Client: A glutamate on one strand of my target lies right against the CDR2 loop of my nanobody. The target is a DUF4926 domain-containing protein from Methylobacterium.

Target sequence: MSVVAAFARSSPGSPAEIRELDLVRLAVPVRSDAGQDVPAGAVGTVVGIWAGGSGFEVEFSEPFEALATVRSREISDHQPFHG

Starting nanobody: QVQLVESGGGMVQPGGSLRLSCAASGFTIITNPMSWVRRAPGKGPEWVSYITRGTGKTIYADSVKGRFTISRDNAKNTLYLQMNSLKPEDTALYYCARMVISWEARIVYWGQGTQVTVSS

Modelled complex:
Amino acid sequence: MSVVAAFARSSPGSPAEIRELDLVRLAVPVRSDAGQDVPAGAVGTVVGIWAGGSGFEVEFSEPFEALATVRSREISDHQPFHG
Amino acid sequence: QVQLVESGGGMVQPGGSLRLSCAASGFTIITNPMSWVRRAPGKGPEWVSYITRGTGKTIYADSVKGRFTISRDNAKNTLYLQMNSLKPEDTALYYCARMVISWEARIVYWGQGTQVTVSS
């Protein structure tokens, strides 16, 4: 059994585009599907993309479980998933 | 102690189907994001599929969309990958993976893998 990240991470030469499984950090609070306020700074995983790449479905584990629709302007930063 | 044990691999002809299983212990599958990852001969690991915690939303790599289905049986604490319309390109060692994700690190726990060979 392994405890270390298995996926190689790479940076292609093109501009960073948010893709499925990327991590995103919120710039502002966002209301979850269940009606909870996910705070600014929360980190989640992109699990869906729509509206031509400007809207995202994001799964958060902290500070609590949440699934929310997040717009690109509500994101302060992201990390690419490679693999 | 976390353990993941993959099974269900084998040899199959192109167009065939296989169902992989992953028995998990030491944690609960429903409360963790889970993935299938594969390693083809001569290549690094390639993500295949992901299932979210809780709601169970599923996401697939483009190369397997429409052919593979990830699912779970929470009562058995077991993850599945149904693979249909198999192609030689799907030949790989398939791993079940528990994802522990933070901004600082993406930690992946996986088992020993189960071999899938697709050849005519």
């Amino acid at each position: 059994m392994s405890v270390v990240a298995a996926f190689a991470r790479s940076s292609p030469g093109s501009p960073a585009e948010i893709r499925e499984l990327d991590l995103v950090r919120l710039a502002v609070p966002v209301r979850s599907d269940a009606g909870q306020d996910v705070p600014a700074g929360a980190v989640g995983t992109v699990v869906g993309i729509w509206a031509g790449g400007s809207g995202f479905e994001v799964e958060f584990s902290e500070p609590f479980e949440a699934l929310a629709t997040v717009r690109s302007r509500e994101i302060s930063d992201h990390q690419p998933f490679h693999g | 102690q976390v353990q993941l044990v993959e099974s269900g691999g084998g040899m199959v002809q192109p167009g065939g189907s296989l169902r992989l299983s992953c028995a998990a212990s030491g944690f609960t599958i429903i409360t963790n994001p889970m993935s299938w990852v594969r390693r083809a001969p001569g290549k690094g690991p390639e993500w295949v599929s992901y299932i979210t915690r809780g709601t169970g939303k599923t996401i697939y790599a483009d190369s397997v969309k429409g052919r593979f289905t990830i699912s779970r049986d929470n009562a058995k604490n077991t993850l599945y990958l149904q693979m249909n319309s198999l192609k030689p390109e799907d030949t790989a060692l398939y791993y079940c993976a528990r994802m522990v994700i933070s901004w600082e690190a993406r930690i992946v726990y996986w088992g020993q893998g189960t071999q899938v060979t697709v050849s005519s």

Consultant: That is target E59, numbering each chain sequentially rather than by an antibody scheme. Binder T52 and R53 meet it, while W103 in CDR3 rests on a patch around target L23. All structures and binding effects here are computed, not measured.

Client: The first trial mutates the binder with I59L/Y109H. I59 touches target E20 and V47, and Y109 touches target V3. True or false: this binds about as well as the starting design?

Consultant: True, as predicted, so the start remains our reference, the best design so far. L59 keeps both contacts and adds target L21, while H109 has no stable partner and binder R53 loses its hydrogen bond to target S61. Leucine seems a fair substitute for isoleucine.

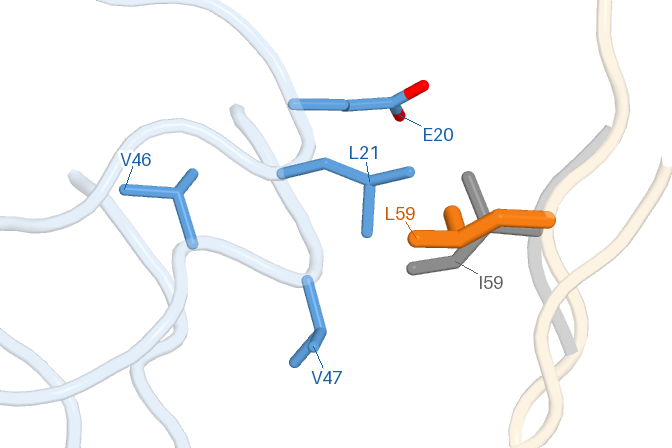
I59L beside target E20, L21 and V47, with the old side chain gray, the new one orange and target residues blue. Throughout, dashed lines are the polar contacts of just the one model drawn; only those that persist from model to model count as bonds in the text.

Client: Binder Y50, R106 and V108 rest on target L21, F81 and F7, respectively. Does Y50D/R106L/V108E leave affinity intact?

Consultant: No, predicted affinity drops sharply, and no reliable pose emerges. Placing carboxylates against hydrophobic side chains is probably costly, though the three effects cannot be separated.

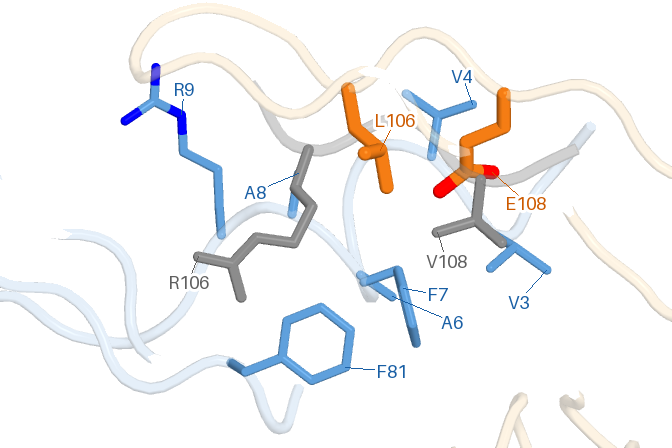
R106L/V108E near target F7 and F81.

Client: I only have budget for improvements. Does T52R/R106Y qualify? T52 sits against target V47 and E59, and R106 against F81.

Consultant: It doesn't; predicted binding goes down, and the binder's placement is uncertain. Arginine might complement E59 in charge yet be too long for threonine's space.

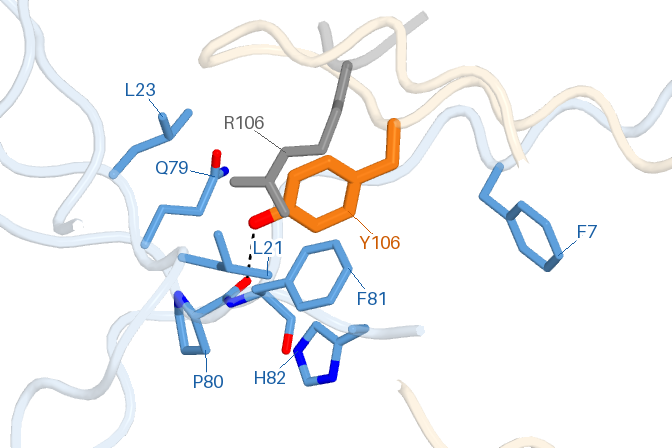
R106Y near target F7, L23 and F81.

Client: W103 touches target L23, V24, R25, V43, D77, H78 and Q79, with a backbone hydrogen bond to Q79. Y109 touches V3. Does W103E/Y109N weaken the interaction?

Consultant: Yes, greatly in the prediction, which leaves no trustworthy pose. A small, charged glutamate presumably cannot cover the surface that the broad indole ring does, although N109 may contribute.

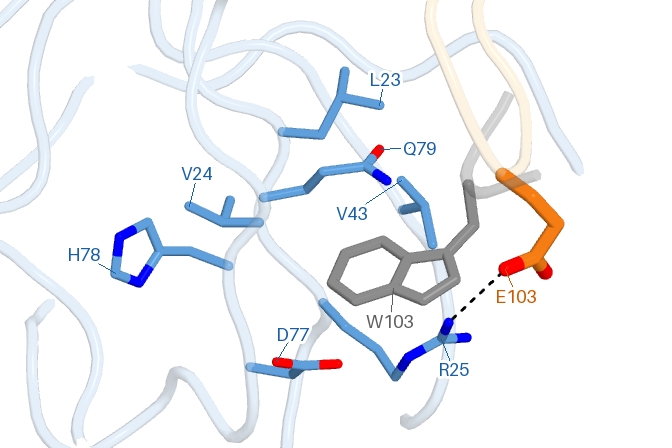
W103E among target L23, R25, V43 and Q79.

Client: T55 grazes target L67, and R106 lies on F81. True or false: T55A/R106L binds about as well as the reference?

Consultant: False; it is predicted to bind better and becomes the reference. L106 contacts both target F7 and F81, and binder I59 gains target L21. A55 has no steady partner, and the R53 bond to S61 goes. Leucine plausibly suits the two aromatic rings, but neither mutation is tested alone.

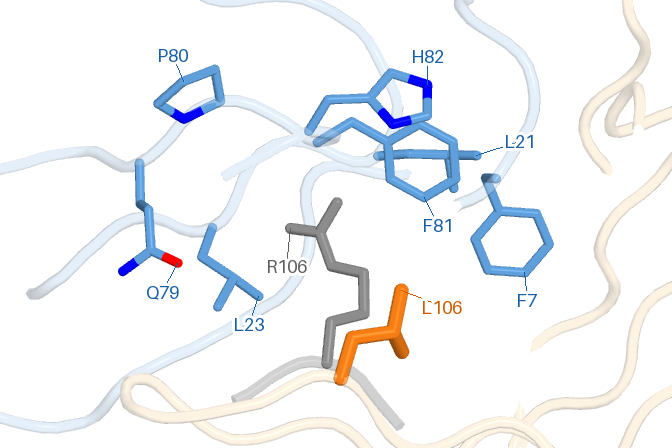
R106L with target F7 and F81.

Client: Does P33I/I101L/L106E leave affinity intact? P33 in CDR1 brushes target E59, I101 touches L23, and L106 touches F7 and F81.

Consultant: No, computed affinity drops. I33 reaches target L21 and T45, and L101 moves to F81. E106 forms a salt bridge with target R9 and hydrogen bonds to F7, H82 and G83. However, binder W47 and I59 lose L21, and R53 loses target E65. The new polar bonds may not repay that lost packing.

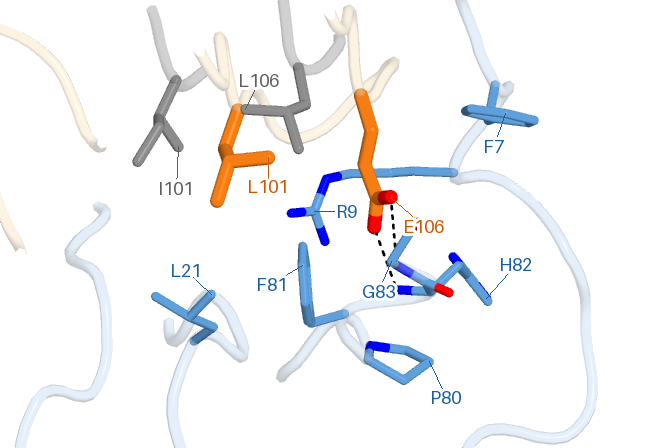
L106E/I101L near target F7, R9, F81 and H82.

Client: G54 only skims target E59 and E65, while L106 lies against F7 and F81. Does G54F/L106M earn a place in my budget?

Consultant: It doesn't; modelled binding goes down. F54 meets E65, but M106 keeps only F81, and binder K57 leaves target V47. In this setting the losses seem to outweigh the ring's new contact.

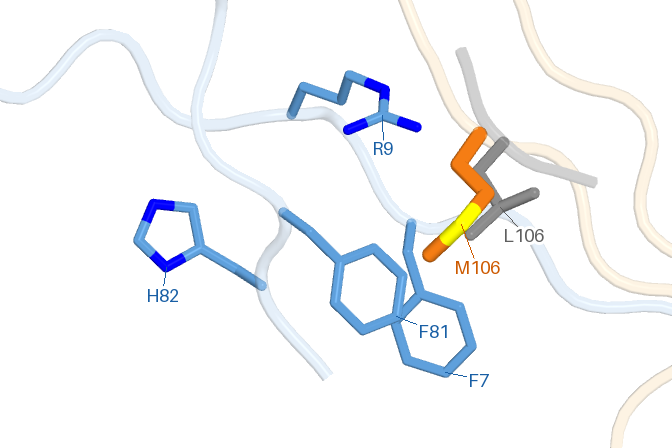
L106M beside target F7 and F81.

Client: G54F/I101P/L106M repeats those mutations and also replaces I101, which touches target L23. Does it weaken the interaction relative to the reference?

Consultant: Yes, the predicted interaction weakens. F54 meets E65 and R53 regains S61, but P101 only grazes target L23 and T45, as M106 does A6, F7 and L23. CDR3 appears more loosely seated.

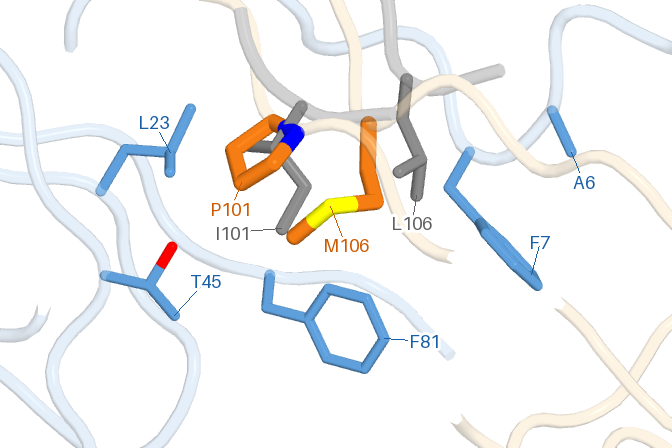
L106M/I101P near target F7, L23 and F81.

Client: R53 makes a backbone hydrogen bond to target E59 and touches E65, while K57 touches target V47 and E57. True or false: R53N/K57H binds about like the reference?

Consultant: False; it is expected to bind worse. N53 hardly reaches E59 or S61, H57 trades E57 for L67, and binder L106 loses F7. Removing two long, positive side chains probably suits this acidic surface poorly.

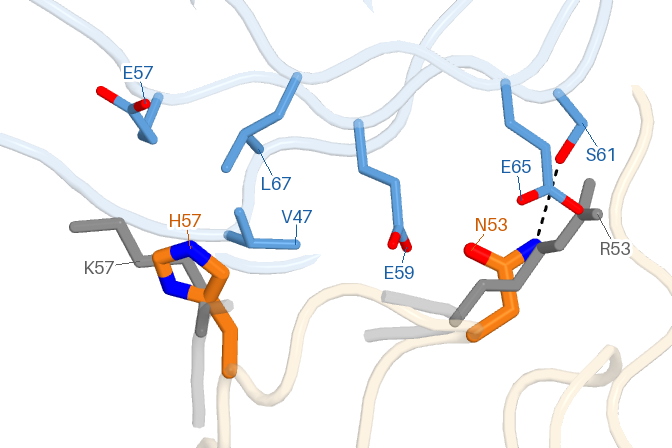
K57H/R53N facing target V47, E57, E59 and E65.

Client: Does P33I/I101L leave affinity intact with L106 retained? Again, P33 brushes E59 and I101 touches L23.

Consultant: No, predicted affinity falls. L101 keeps L23 and I33 skims L21 and T45. Although R53 regains S61, packing is lost between W47 and L21, T52 and E59, and R53 and E65. The branched isoleucine may displace its neighbors.

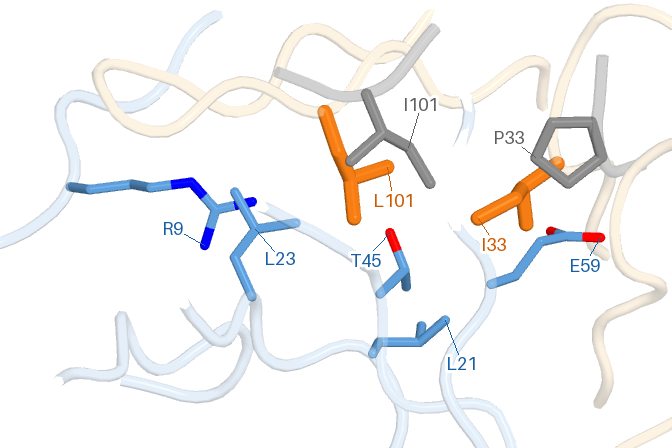
I101L/P33I near target L21, L23, T45 and E59.

Client: P33I/I101L/A105E adds a mutation at A105, which has no stable target contact. Does it qualify as an improvement on the reference?

Consultant: It doesn't; computed binding goes down. E105 only brushes target A6, F7 and R9. L101 touches L23 and F81, but W47 again loses L21 and R53 loses E65. Those losses recur whenever P33I/I101L appears, which suggests the pair is responsible.

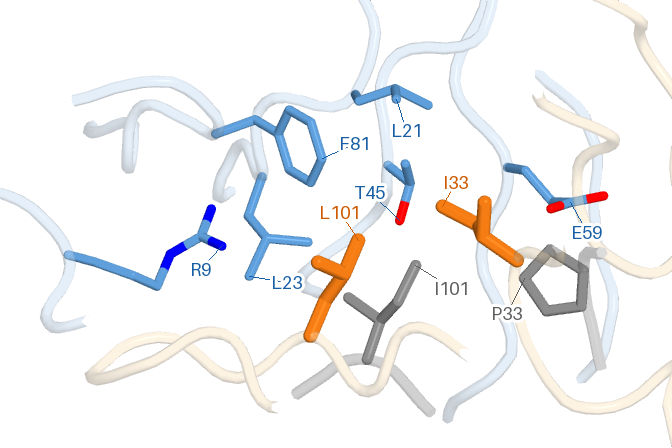
I101L/P33I with target L21, L23 and F81.

Client: P33 and G54 both lie at the fringe of target E59, and G54 also skims E65. Does P33D/G54F weaken the interaction?

Consultant: No, it is predicted to tighten greatly, and this becomes the reference. F54 lies against target E59, E65 and A66. E59 gains hydrogen bonds from T52 and the backbones of F54 and A55, and binder Y50 gains F81. Some CDR2 packing on V47, E65 and E57 is lost.

The loop seems to settle around the carboxylate. F54 makes no such bond in its earlier trials, so D33 may help shape the loop, but the contacts don't explain how: its negative charge sits close to E59's.

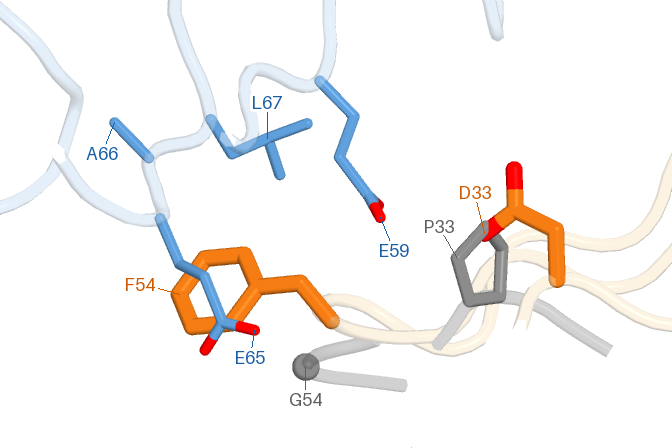
G54F/P33D around target E59, E65 and A66.

Client: T52 now touches and hydrogen-bonds to E59, and I101 still rests on L23. True or false: T52N/I101W binds about as well as this reference?

Consultant: False; predicted binding is far worse, with no dependable pose. Asparagine may misalign the bonds around E59, or tryptophan may be too bulky beside L23.

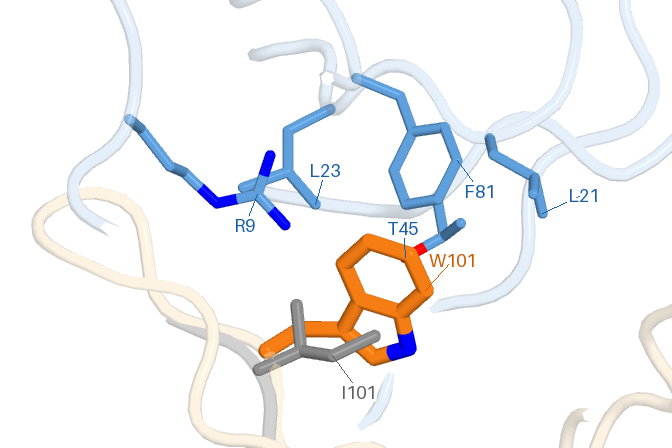
I101W near target L21, L23 and F81.

Client: Does I101P/L106M/I107T merit my budget? I101 touches L23, L106 now pairs backbone to backbone with target F7, and I107 grazes target V4, A5 and A6.

Consultant: It does; predicted binding goes up, making this the reference. P101 keeps L23, M106 keeps the backbone bond and adds F81, and T107 remains peripheral. P101 and M106 also appear in an earlier, weaker variant, so their effect probably depends on context, here including D33 and T107.

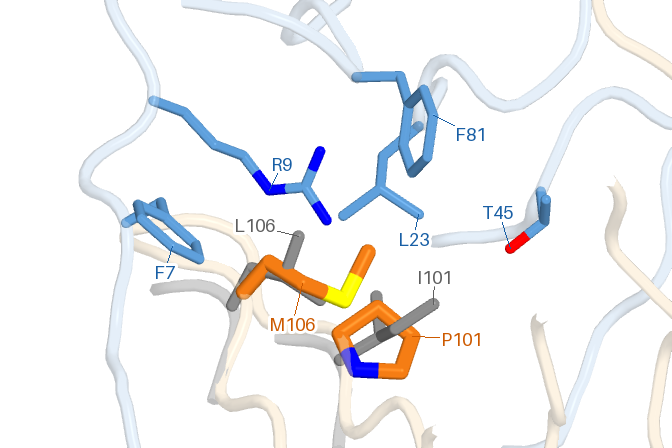
L106M/I101P beside target F7, L23 and F81.

Client: Binder M99 and M106 both touch F81, M106 bonds to F7's backbone, and T107 skims V4 through A6. Does M99Y/M106L/T107F weaken the interaction?

Consultant: Yes, the modelled interaction weakens. Y99 adds target G83, L106 trades F81 for packing on F7, and F107 meets A6. Elsewhere, binder T52 loses packing on E59, and binder W110 on F7. The added rings may nudge the binder out of position.

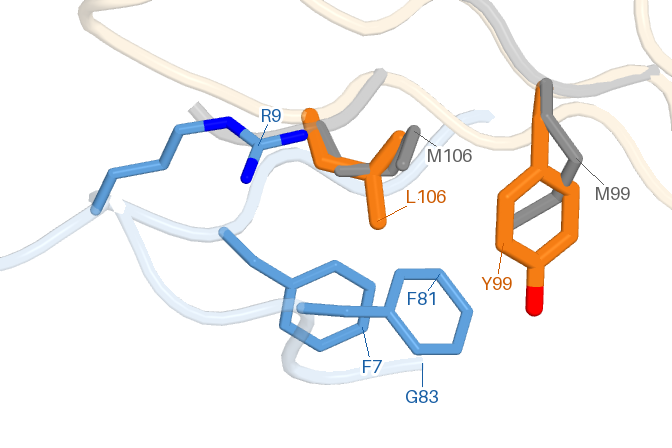
M106L/M99Y near target F7, F81 and G83.

Client: Y50 lies on target L21 and F81, and R53 has its backbone bond to E59. Does Y50P/R53N leave affinity intact?

Consultant: No, predicted affinity falls steeply. P50 keeps only L21, N53 loses the bond, and T52's packing shifts from E59 to V47. Proline lacks tyrosine's reach and may distort the strand, though R53N could share the blame.

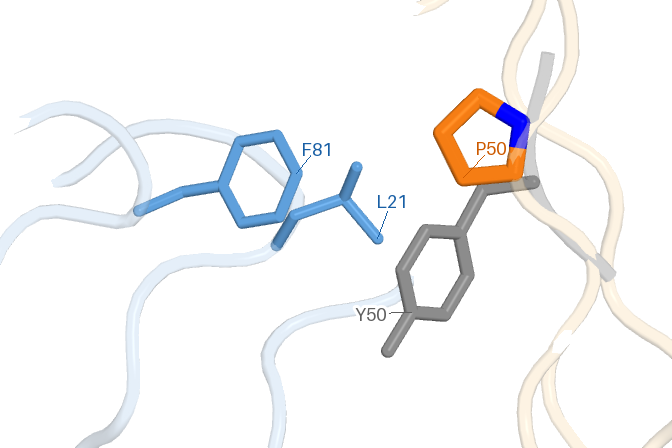
Y50P against target L21 and F81.

Client: F54 touches E59, E65 and A66, with a backbone bond to E59, and Y109 now touches target V4. Does F54Y/Y109T qualify as an improvement?

Consultant: It doesn't; predicted binding is flat, so the reference stays. Both new residues keep the same contacts. Position 54 apparently accepts an added hydroxyl, and 109 seems not to need a ring.

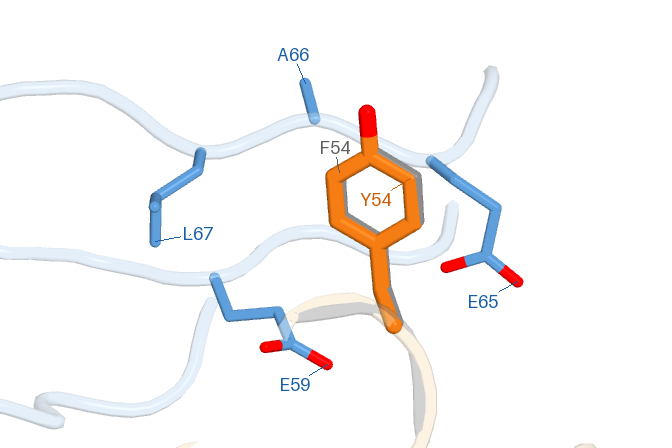
F54Y beside target E59, E65 and A66.

Client: T52 touches and hydrogen-bonds to E59, and binder S102 has a backbone hydrogen bond to target R9. Does T52I/S102D weaken the interaction?

Consultant: Yes, by a large predicted margin. D102 keeps its bond, and I52 touches V47 and E59, but E59 loses its hydrogen bonds to binder positions 52, 53 and 54. Isoleucine lacks threonine's hydroxyl, which likely organizes that network.

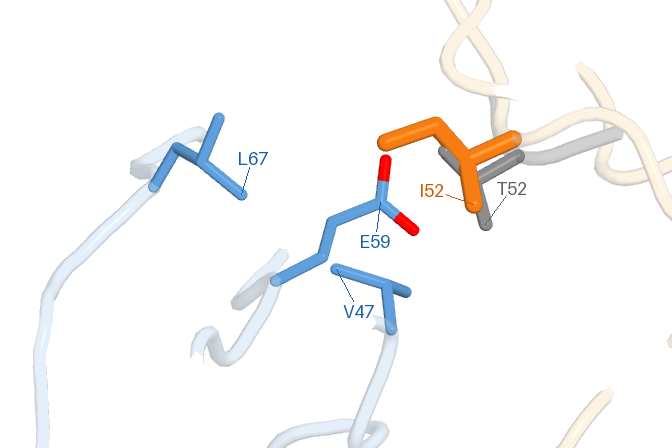
T52I near target V47, E59 and L67.

Client: Which design is best overall?

Consultant: The one carrying P33D/G54F/T55A/I101P/R106M/I107T. It is predicted to bind far better than the start, with a confidently modelled interface.

Final nanobody: QVQLVESGGGMVQPGGSLRLSCAASGFTIITNDMSWVRRAPGKGPEWVSYITRFAGKTIYADSVKGRFTISRDNAKNTLYLQMNSLKPEDTALYYCARMVPSWEAMTVYWGQGTQVTVSS

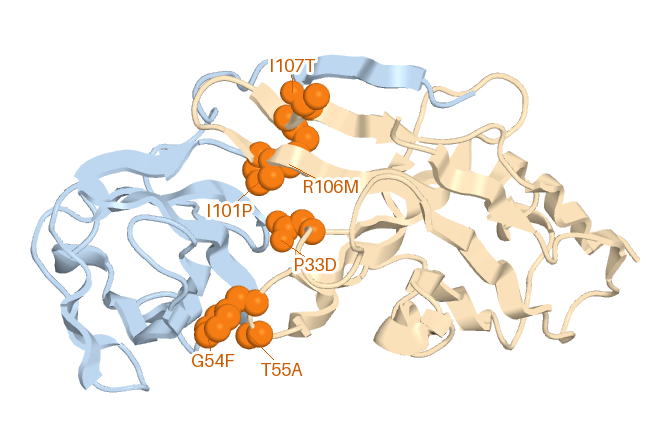
The whole final complex, with the target pale blue, the binder pale orange and side chains that differ from the start as orange spheres.

Client: So what does this target want from a binder?

Consultant: The predictions favor a CDR2 that surrounds target E59 with hydrogen bonds, from the T52 hydroxyl and the backbone of positions 53 to 55. They favor phenylalanine or tyrosine at 54 in company with D33, and keeping R53 and K57 by the acidic surface.

They also favor hydrophobic cover: binder W103 on the patch around target L23, W47 and Y50 on L21 and F81, and M99 and M106 on F81. Binder E104, M106, V108 and W110 pair their backbones with target R9, F7, A5 and V3, while binder positions 59 and 109 seem tolerant.

They disfavor acids at 50, 103 or 108, proline at 50, replacing T52, the P33I/I101L pair and extra aromatic bulk in CDR3. Since every trial combines mutations, each single-position preference remains an inference.